# Nanobody variants against a DUF1033 family protein

Our target is a DUF1033 family protein from Bacillales.

Target sequence: MYEIIYMRADYEPWWQFEGWEEHIQERKVFDCEKSAEAGLSELISRFRQECEHEAEKDGKFWAFWNVKEVCYCEDCAEDLQLFHGLIVMKDGKPHPFSKK

Starting nanobody: QVQLQESGGGLVQPGGSLRLSCAASGFTSSITKMYWVRQAPGEGREWVSVIRVKTGATYYADSVKGRFTIARDNVKNTLYLLMDSLKSDDTAVYYCAALVLNRSGDEAGYHWGQGTQVTVSS

In silico complex, binder last:
């Protein structure tokens, strides 16, 4: 079972700090790998249109951000960079799609 | 303009220790996080550790937990990576990075050092 996770946090999605699941905004479930790949490609295209910066890690994490889009950190008493994170999940764990 | 310069890399035996340094200059109080990121030949980047500047909170990749320590000297504006119990898999170029956030957006984003080589070989 494949899922694509969208999260919003003040850190890049590949850290998966304790409690990261509380930052999930959307969860899309797919029956097969091919439909999940298509769903991810659509989400990536959307965030590329909306965000000026991106980074990818290991074929399973994407971060998108705009330098002026921030979120407030109460513990820090300051604004931090907001990251739009996408995670490819297989059976509840970050996992890349199969290589061709 | 933020400038980051790494030092302290070198050749070390397995089980050995190293301390990497990253001297920061020209940057304002707009740095919110600092990172160590490494890249081995033919591999992608691995985000090793991060420190939140204001709180001092630290985080580590699972591959280095218990062996590496990130620390920042606020007086010297210097970031450290204390590396213990080194393994051959730790061989990589180690980069220092700073995440800058400011109201104008000028110079906002990641700023990278040039890297320092760490080689763990018997």
């Amino acid at each position: 079972m494949y899922e694509i996770i969208y999260m919003r946090a003040d850190y890049e999605p590949w850290w998966q700090f304790e409690g990261w699941e509380e930052h999930i905004q959307e969860r899309k479930v797919f029956d097969c790998e091919k439909s999940a790949e298509a769903g991810l490609s659509e989400l990536i295209s959307r965030f590329r249109q909306e965000c000026e910066h991106e980074a990818e890690k290991d074929g399973k994490f994407w971060a998108f951000w705009n330098v002026k889009e921030v979120c407030y950190c109460e513990d820090c008493a300051e604004d931090l960079q907001l990251f739009h994170g996408l995670i490819v999940m297989k059976d509840g764990k970050p996992h890349p799609f199969s290589k061709k | 303009q933020v400038q980051l310069q790494e030092s302290g890399g070198g050749l070390v035996q397995p089980g050995g220790s190293l301390r990497l340094s990253c001297a920061a200059s020209g940057f304002t109080s707009s740095i919110t996080k600092m990172y160590w990121v490494r890249q081995a030949p033919g591999e992608g980047r691995e985000w090793v550790s991060v420190i939140r500047v204001k709180t001092g909170a630290t985080y580590y990749a699972d591959s280095v937990k218990g062996r590496f320590t990130i620390a920042r000297d606020n007086v010297k504006n210097t970031l450290y990576l204390l590396m213990d119990s080194l393994k051959s898999d730790d061989t990589a170029v180690y980069y220092c990075a700073a995440l800058v956030l400011n109201r104008s957006g000028d110079e906002a984003g990641y700023h990278w050092g040039q890297g320092t080589q760490v080689t763990v070989s018997s």

All the structures and binding effects we discuss come from computation, not measurement.

## Round 1: T32L+K54D

We begin with T32L in CDR1 and K54D in CDR2. Predicted affinity stands far below that of the reference, our best design so far, which for now is the starting nanobody.

The binder's T32 rests against target L80, and its K54 against target C76 and E78. The variant has no reliable bound pose. An aspartate near E78 could be repelled, and leucine may be too large, but we cannot separate the two effects.

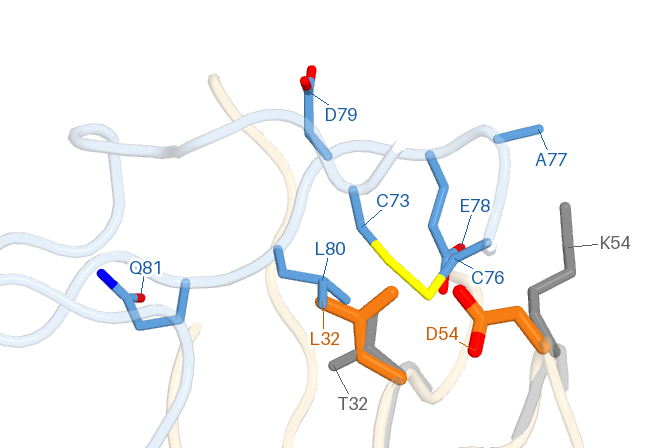
T32L+K54D overlaid on the reference pose near target C76, E78 and L80, with old side chains gray, new ones orange and target residues blue. In every panel, a dashed line is a polar contact in that particular model; the discussion ignores those that don't recur across predictions.

## Round 2: T55L+G109L

Next come T55L in CDR2 and G109L in CDR3. The modelled hold on the target is much looser.

In the reference, binder T55 lies against target D75 and C76, while binder G109 only grazes target V67. With both leucines, the nanobody cannot be placed with confidence. Crowding at 55 or lost backbone freedom at 109 could be responsible.

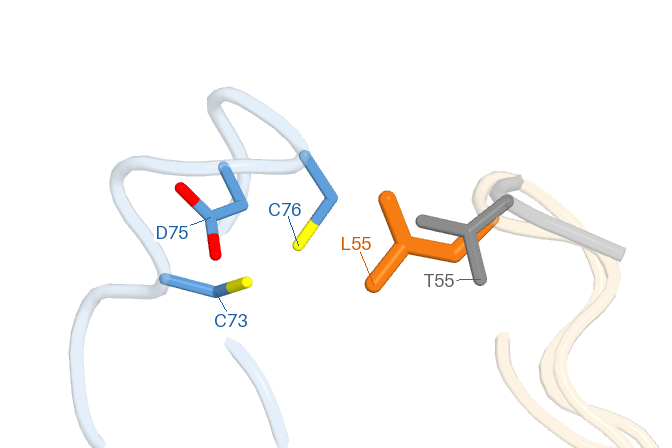
T55L beside target C73, D75 and C76.

## Round 3: V50N

Compared with the reference, the binder carrying V50N in CDR2 shows a large loss of predicted affinity.

The valine sits against the target's W15. Asparagine is similar in size but polar, and it leaves the pose uncertain. Burying an amide against that ring probably costs hydrogen bonds to water and returns little.

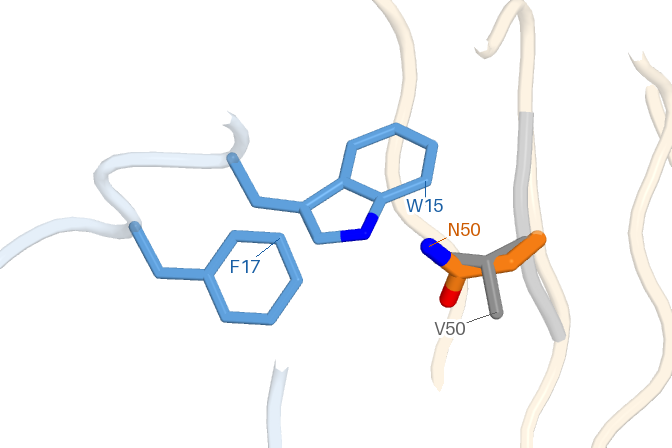
V50N overlaid on the reference pose, with target W15 and F17.

## Round 4: Y110R

With Y110R in CDR3, the binder is predicted to grip the target far worse.

This tyrosine does two jobs: it hydrogen-bonds to target E12 and packs against target W65 and F83. You might expect arginine to suit the glutamate, yet no dependable pose emerges. A flexible, charged chain seems a poor substitute for a ring among these aromatics.

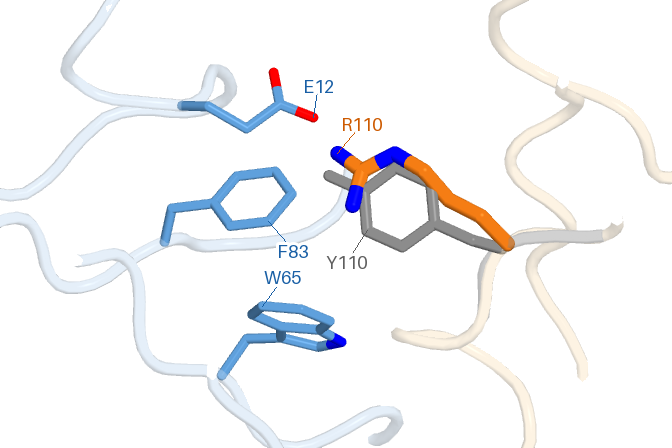
Y110R overlaid on the reference pose, with target E12, W65 and F83.

## Round 5: T55S

After T55S in CDR2, computed affinity stands above that of the reference, and we carry the serine forward.

Threonine touches target D75 and C76, whereas serine touches only C76. The improvement therefore comes with less contact. Perhaps dropping the methyl group while keeping the hydroxyl lets the loop settle more comfortably against this helical stretch, but the contacts alone do not explain it.

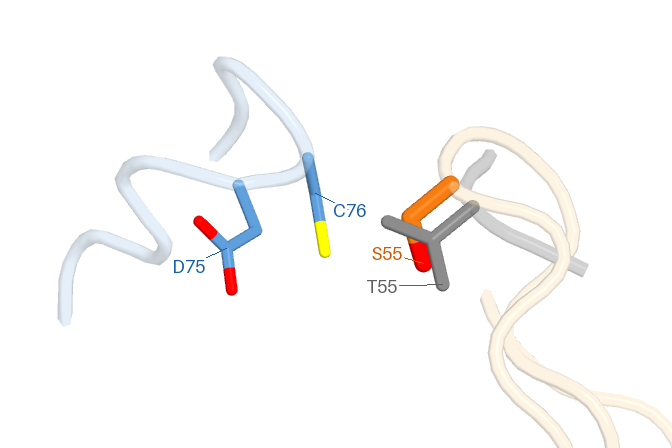
T55S beside target D75 and C76.

## Round 6: G105L

The mutation here is G105L in CDR3, and the predicted hold is looser.

The glycine brushes target V67, but leucine finds no stable contact at all. We have added a hydrophobic side chain with no partner on the target, and may also have restricted the loop's shape. Glycine stays.

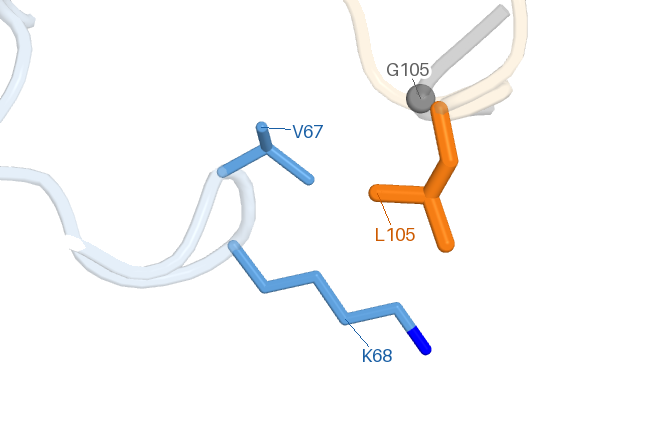
G105L near target V67 and K68.

## Round 7: S55T+G105T

Relative to the reference, the binder with S55T in CDR2 and G105T in CDR3 shows a large loss of computed affinity.

The restored threonine at 55 meets target D75 as well as C76, and binder K54 gains a salt bridge to target E78. Binder T105 makes no lasting contact. The added interactions do not account for the drop, though it agrees with the earlier preferences for serine at 55 and glycine at 105.

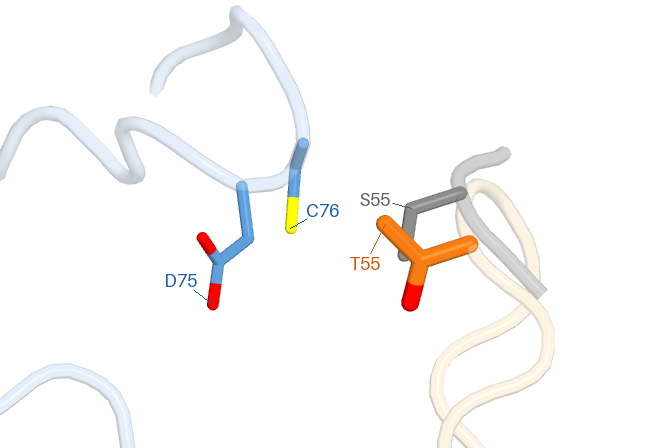
S55T beside target D75 and C76.

## Round 8: D106G

With D106G in CDR3, the modelled grip is about the same, so the reference stands.

Neither aspartate nor glycine engages the target consistently, which may be why removing the charge matters so little. Binder N102 picks up a contact with target V67, without evident benefit.

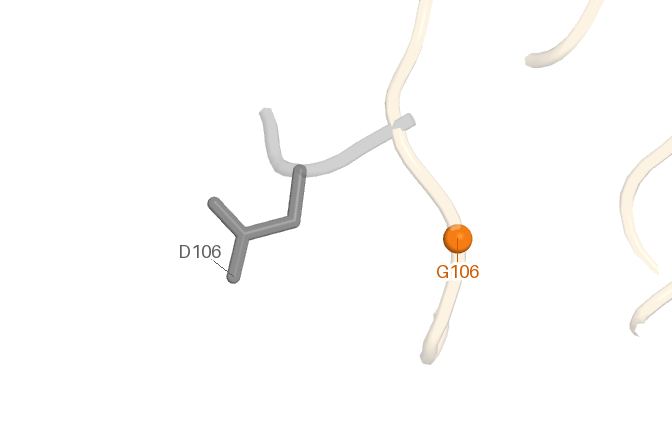
D106G with the old binder overlaid on the new pose, and no target residue near enough to draw.

## Round 9: L99I+Y110W

Predicted affinity after L99I+Y110W, both in CDR3, falls far below the reference.

Binder L99 and Y110 both lean on target F83, and the tyrosine also engages target W65 and E12. The swaps look conservative, but they yield no trustworthy pose. Isoleucine branches closer to the backbone, while tryptophan is bulkier and lacks the hydroxyl. Either could upset the fit.

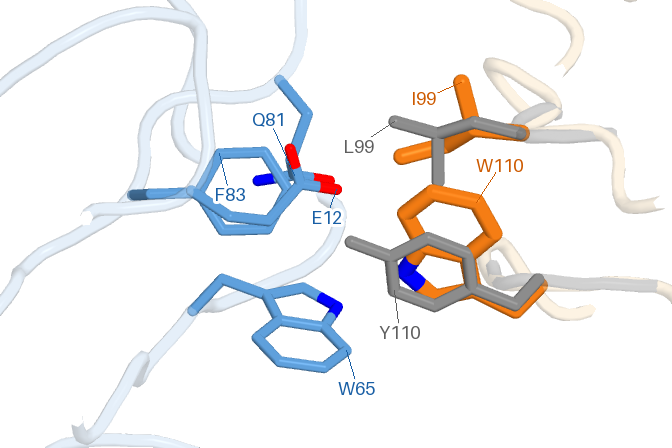
L99I+Y110W overlaid on the reference pose, with target E12, W65, Q81 and F83.

## Round 10: A57S+L99F

Now we take A57S in CDR2 with L99F in CDR3. The computed hold is tighter, and both mutations join the reference.

Binder position 57 has no steady partner before or after. At 99, leucine reaches only target F83, while phenylalanine reaches W65 and Q81 too. Elsewhere, binder K54 gains contact with target C76 and binder S55 with target D75, while binder Y110 lets go of target F83. A broad ring on an aromatic patch is a plausible explanation, although neither mutation is tested alone.

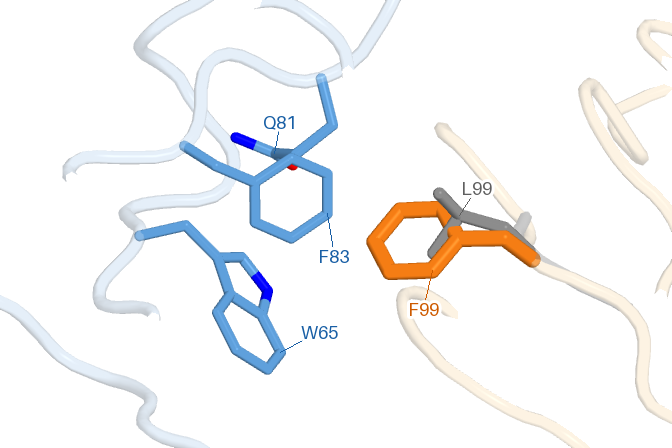
L99F among target W65, Q81 and F83.

## Round 11: Y35N

Against this reference, Y35N in CDR1 brings a large loss of predicted affinity.

The tyrosine hydrogen-bonds to target E12 and lies against both E12 and W15. With asparagine, the binding mode is unresolved. An amide can donate a hydrogen bond, but this one is probably too short to do so here, and it offers the tryptophan no ring.

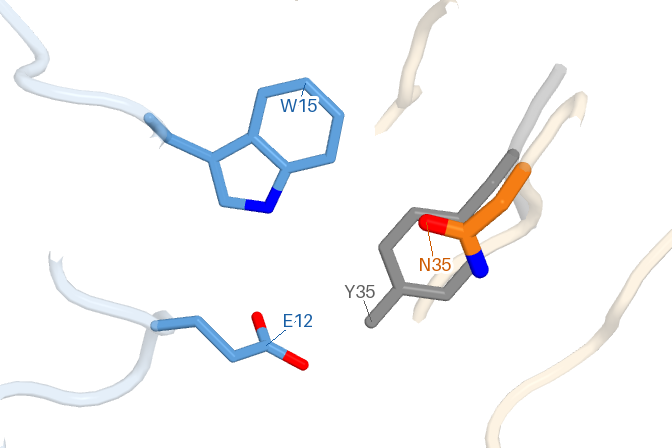
Y35N beside target E12 and W15.

## Round 12: F99V

With F99V in CDR3, the binder is expected to grip far worse.

Phenylalanine spans target W65, Q81 and F83, and valine gives no convincing pose. It likely lacks the reach of either phenylalanine or leucine. It also branches next to the backbone, like the isoleucine in round 9.

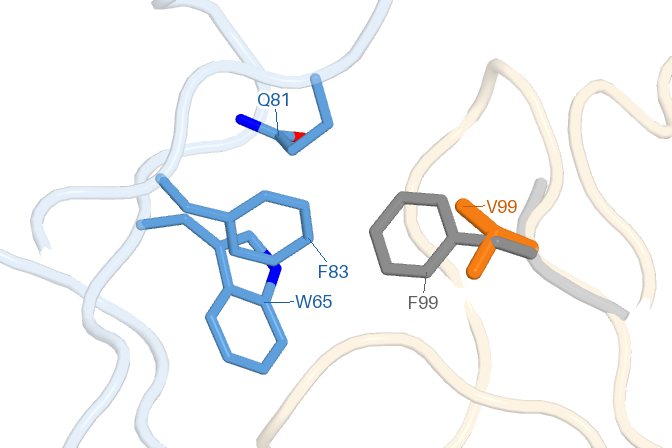
F99V overlaid on the reference pose, with target W65, Q81 and F83.

## Round 13: K54M+L101Y

After K54M in CDR2 and L101Y in CDR3, modelled affinity sits far below the reference.

Methionine keeps the lysine's contact with target C76 but loses E78. Tyrosine keeps the leucine's contacts with target V70 and L80, trading D79 for Q81. CDR2 also rearranges its contacts: binder S55 leaves target D75 and C76, binder R52 exchanges target L80 for F17, and binder Y59 picks up target W15. Losing a positive charge beside an acidic stretch may hurt, as may the extra bulk at 101.

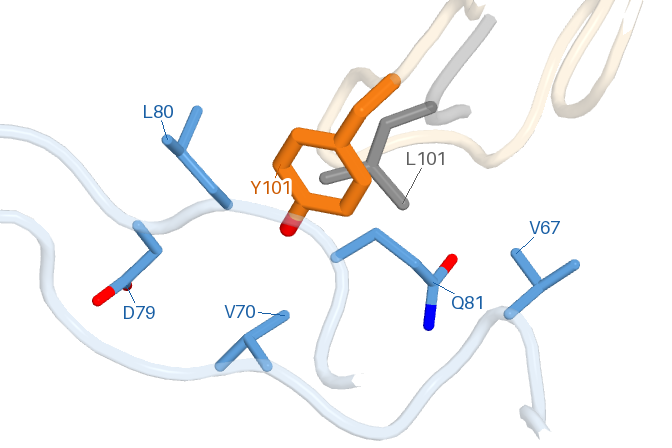
L101Y among target V70, D79, L80 and Q81.

## Round 14: Y110G

Our mutation is Y110G in CDR3, and the predicted hold becomes much looser.

Glycine removes the side chain that bonds to target E12 and rests on target W65, and no reliable pose remains. Taken with the arginine result, this suggests that the site needs tyrosine's combination of ring and hydroxyl.

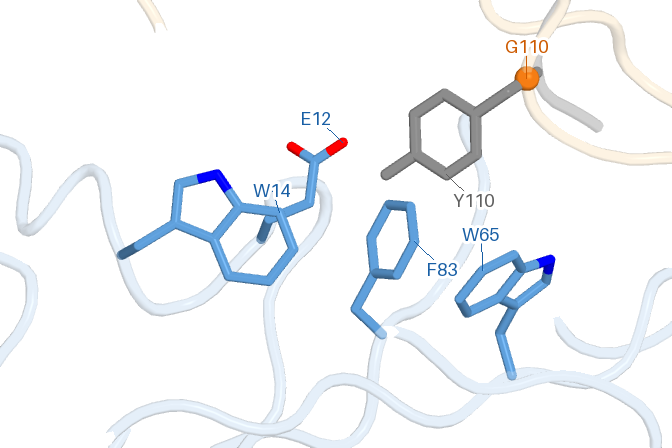
Y110G overlaid on the reference pose, with target E12, W14, W65 and F83.

## Round 15: A108Y

Compared with the reference, the binder carrying A108Y in CDR3 gains predicted affinity, and we keep the mutation.

Alanine touches only target V67. Tyrosine retains that contact, extends to target H53 and W65, and hydrogen-bonds to target Q81. Binder T32 also picks up target E78, while binder F99 gives up target W65 and F83. The wider coverage of the target's strands appears to outweigh that loss.

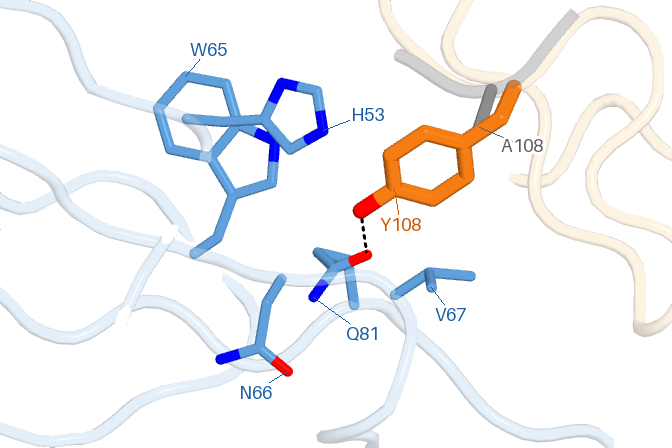
A108Y among target H53, W65, V67 and Q81.

## Round 16: V50R

With V50R in CDR2, the computed grip is far worse.

Valine's packing against target W15 gives way to an uncertain pose. Arginine is long and charged, and asparagine was small and neutral. Since both fare badly, we can infer a preference for a compact, nonpolar partner for this tryptophan.

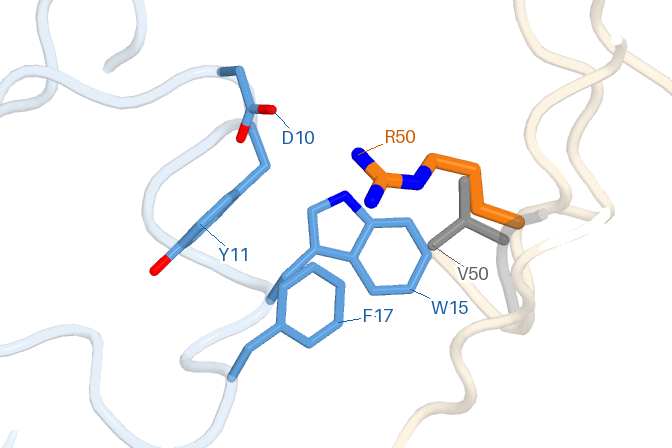
V50R near target D10, Y11, W15 and F17.

## Round 17: Y35W+L101A

Predicted affinity after Y35W in CDR1 and L101A in CDR3 stands far below the reference.

Tryptophan still meets target W15 but loses the tyrosine's hydrogen bond to target E12. Alanine merely skims target Q81, where leucine covers V70, D79 and L80. The whole pose moves. Binder K33 swaps its bond to the target's D10 backbone for a salt bridge with E12, and binder V50 and R52 reach target F17 and Y11, respectively. Meanwhile, binder T32 loses target E78 and framework W47 loses target W14. The new contacts apparently cannot compensate, and either mutation could drive the shift.

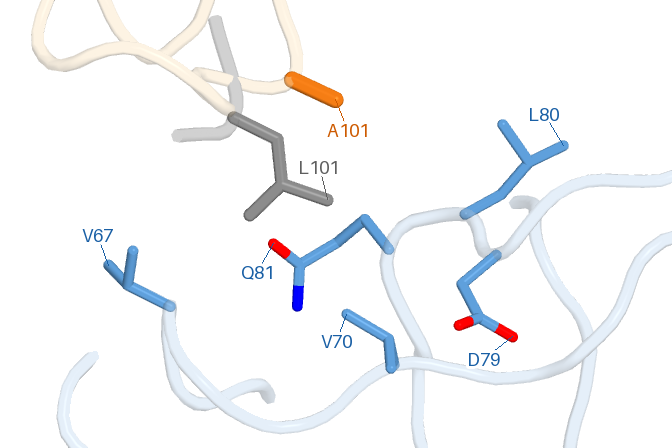
L101A near target V70, D79, L80 and Q81.

## T55S+A57S+L99F+A108Y

The best design is the reference from round 15, predicted to bind far better than the start, with a confidently modelled interface.

Final sequence: QVQLQESGGGLVQPGGSLRLSCAASGFTSSITKMYWVRQAPGEGREWVSVIRVKSGSTYYADSVKGRFTIARDNVKNTLYLLMDSLKSDDTAVYYCAAFVLNRSGDEYGYHWGQGTQVTVSS

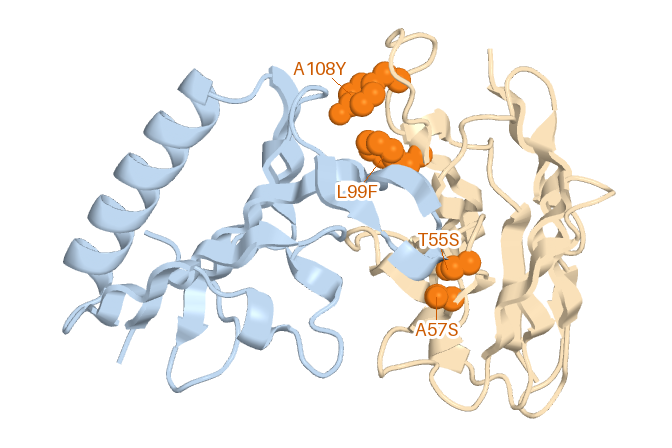
The final complex, with the target pale blue, the binder pale orange and side chains that differ from the start as orange spheres.

So what does this target want? The predictions favor binder tyrosines at 35 and 110, each bonding to target E12 while packing against a tryptophan. They favor compact, nonpolar V50 against target W15, with binder W47 and Y59 covering the neighboring aromatics.

Along the target's strands, they favor a CDR3 with tyrosine at 108, phenylalanine at 99 and leucine at 101, though 101 is only varied in pairs. The target's acidic D10, E78 and D79 pair with binder R52, K54 and R103, respectively, and small S55 suits the spot beside target D75 and C76.

The predictions argue against polar residues at binder position 50, replacing the tyrosines at 35 and 110, shrinking 99 to valine, and adding bulk at 105.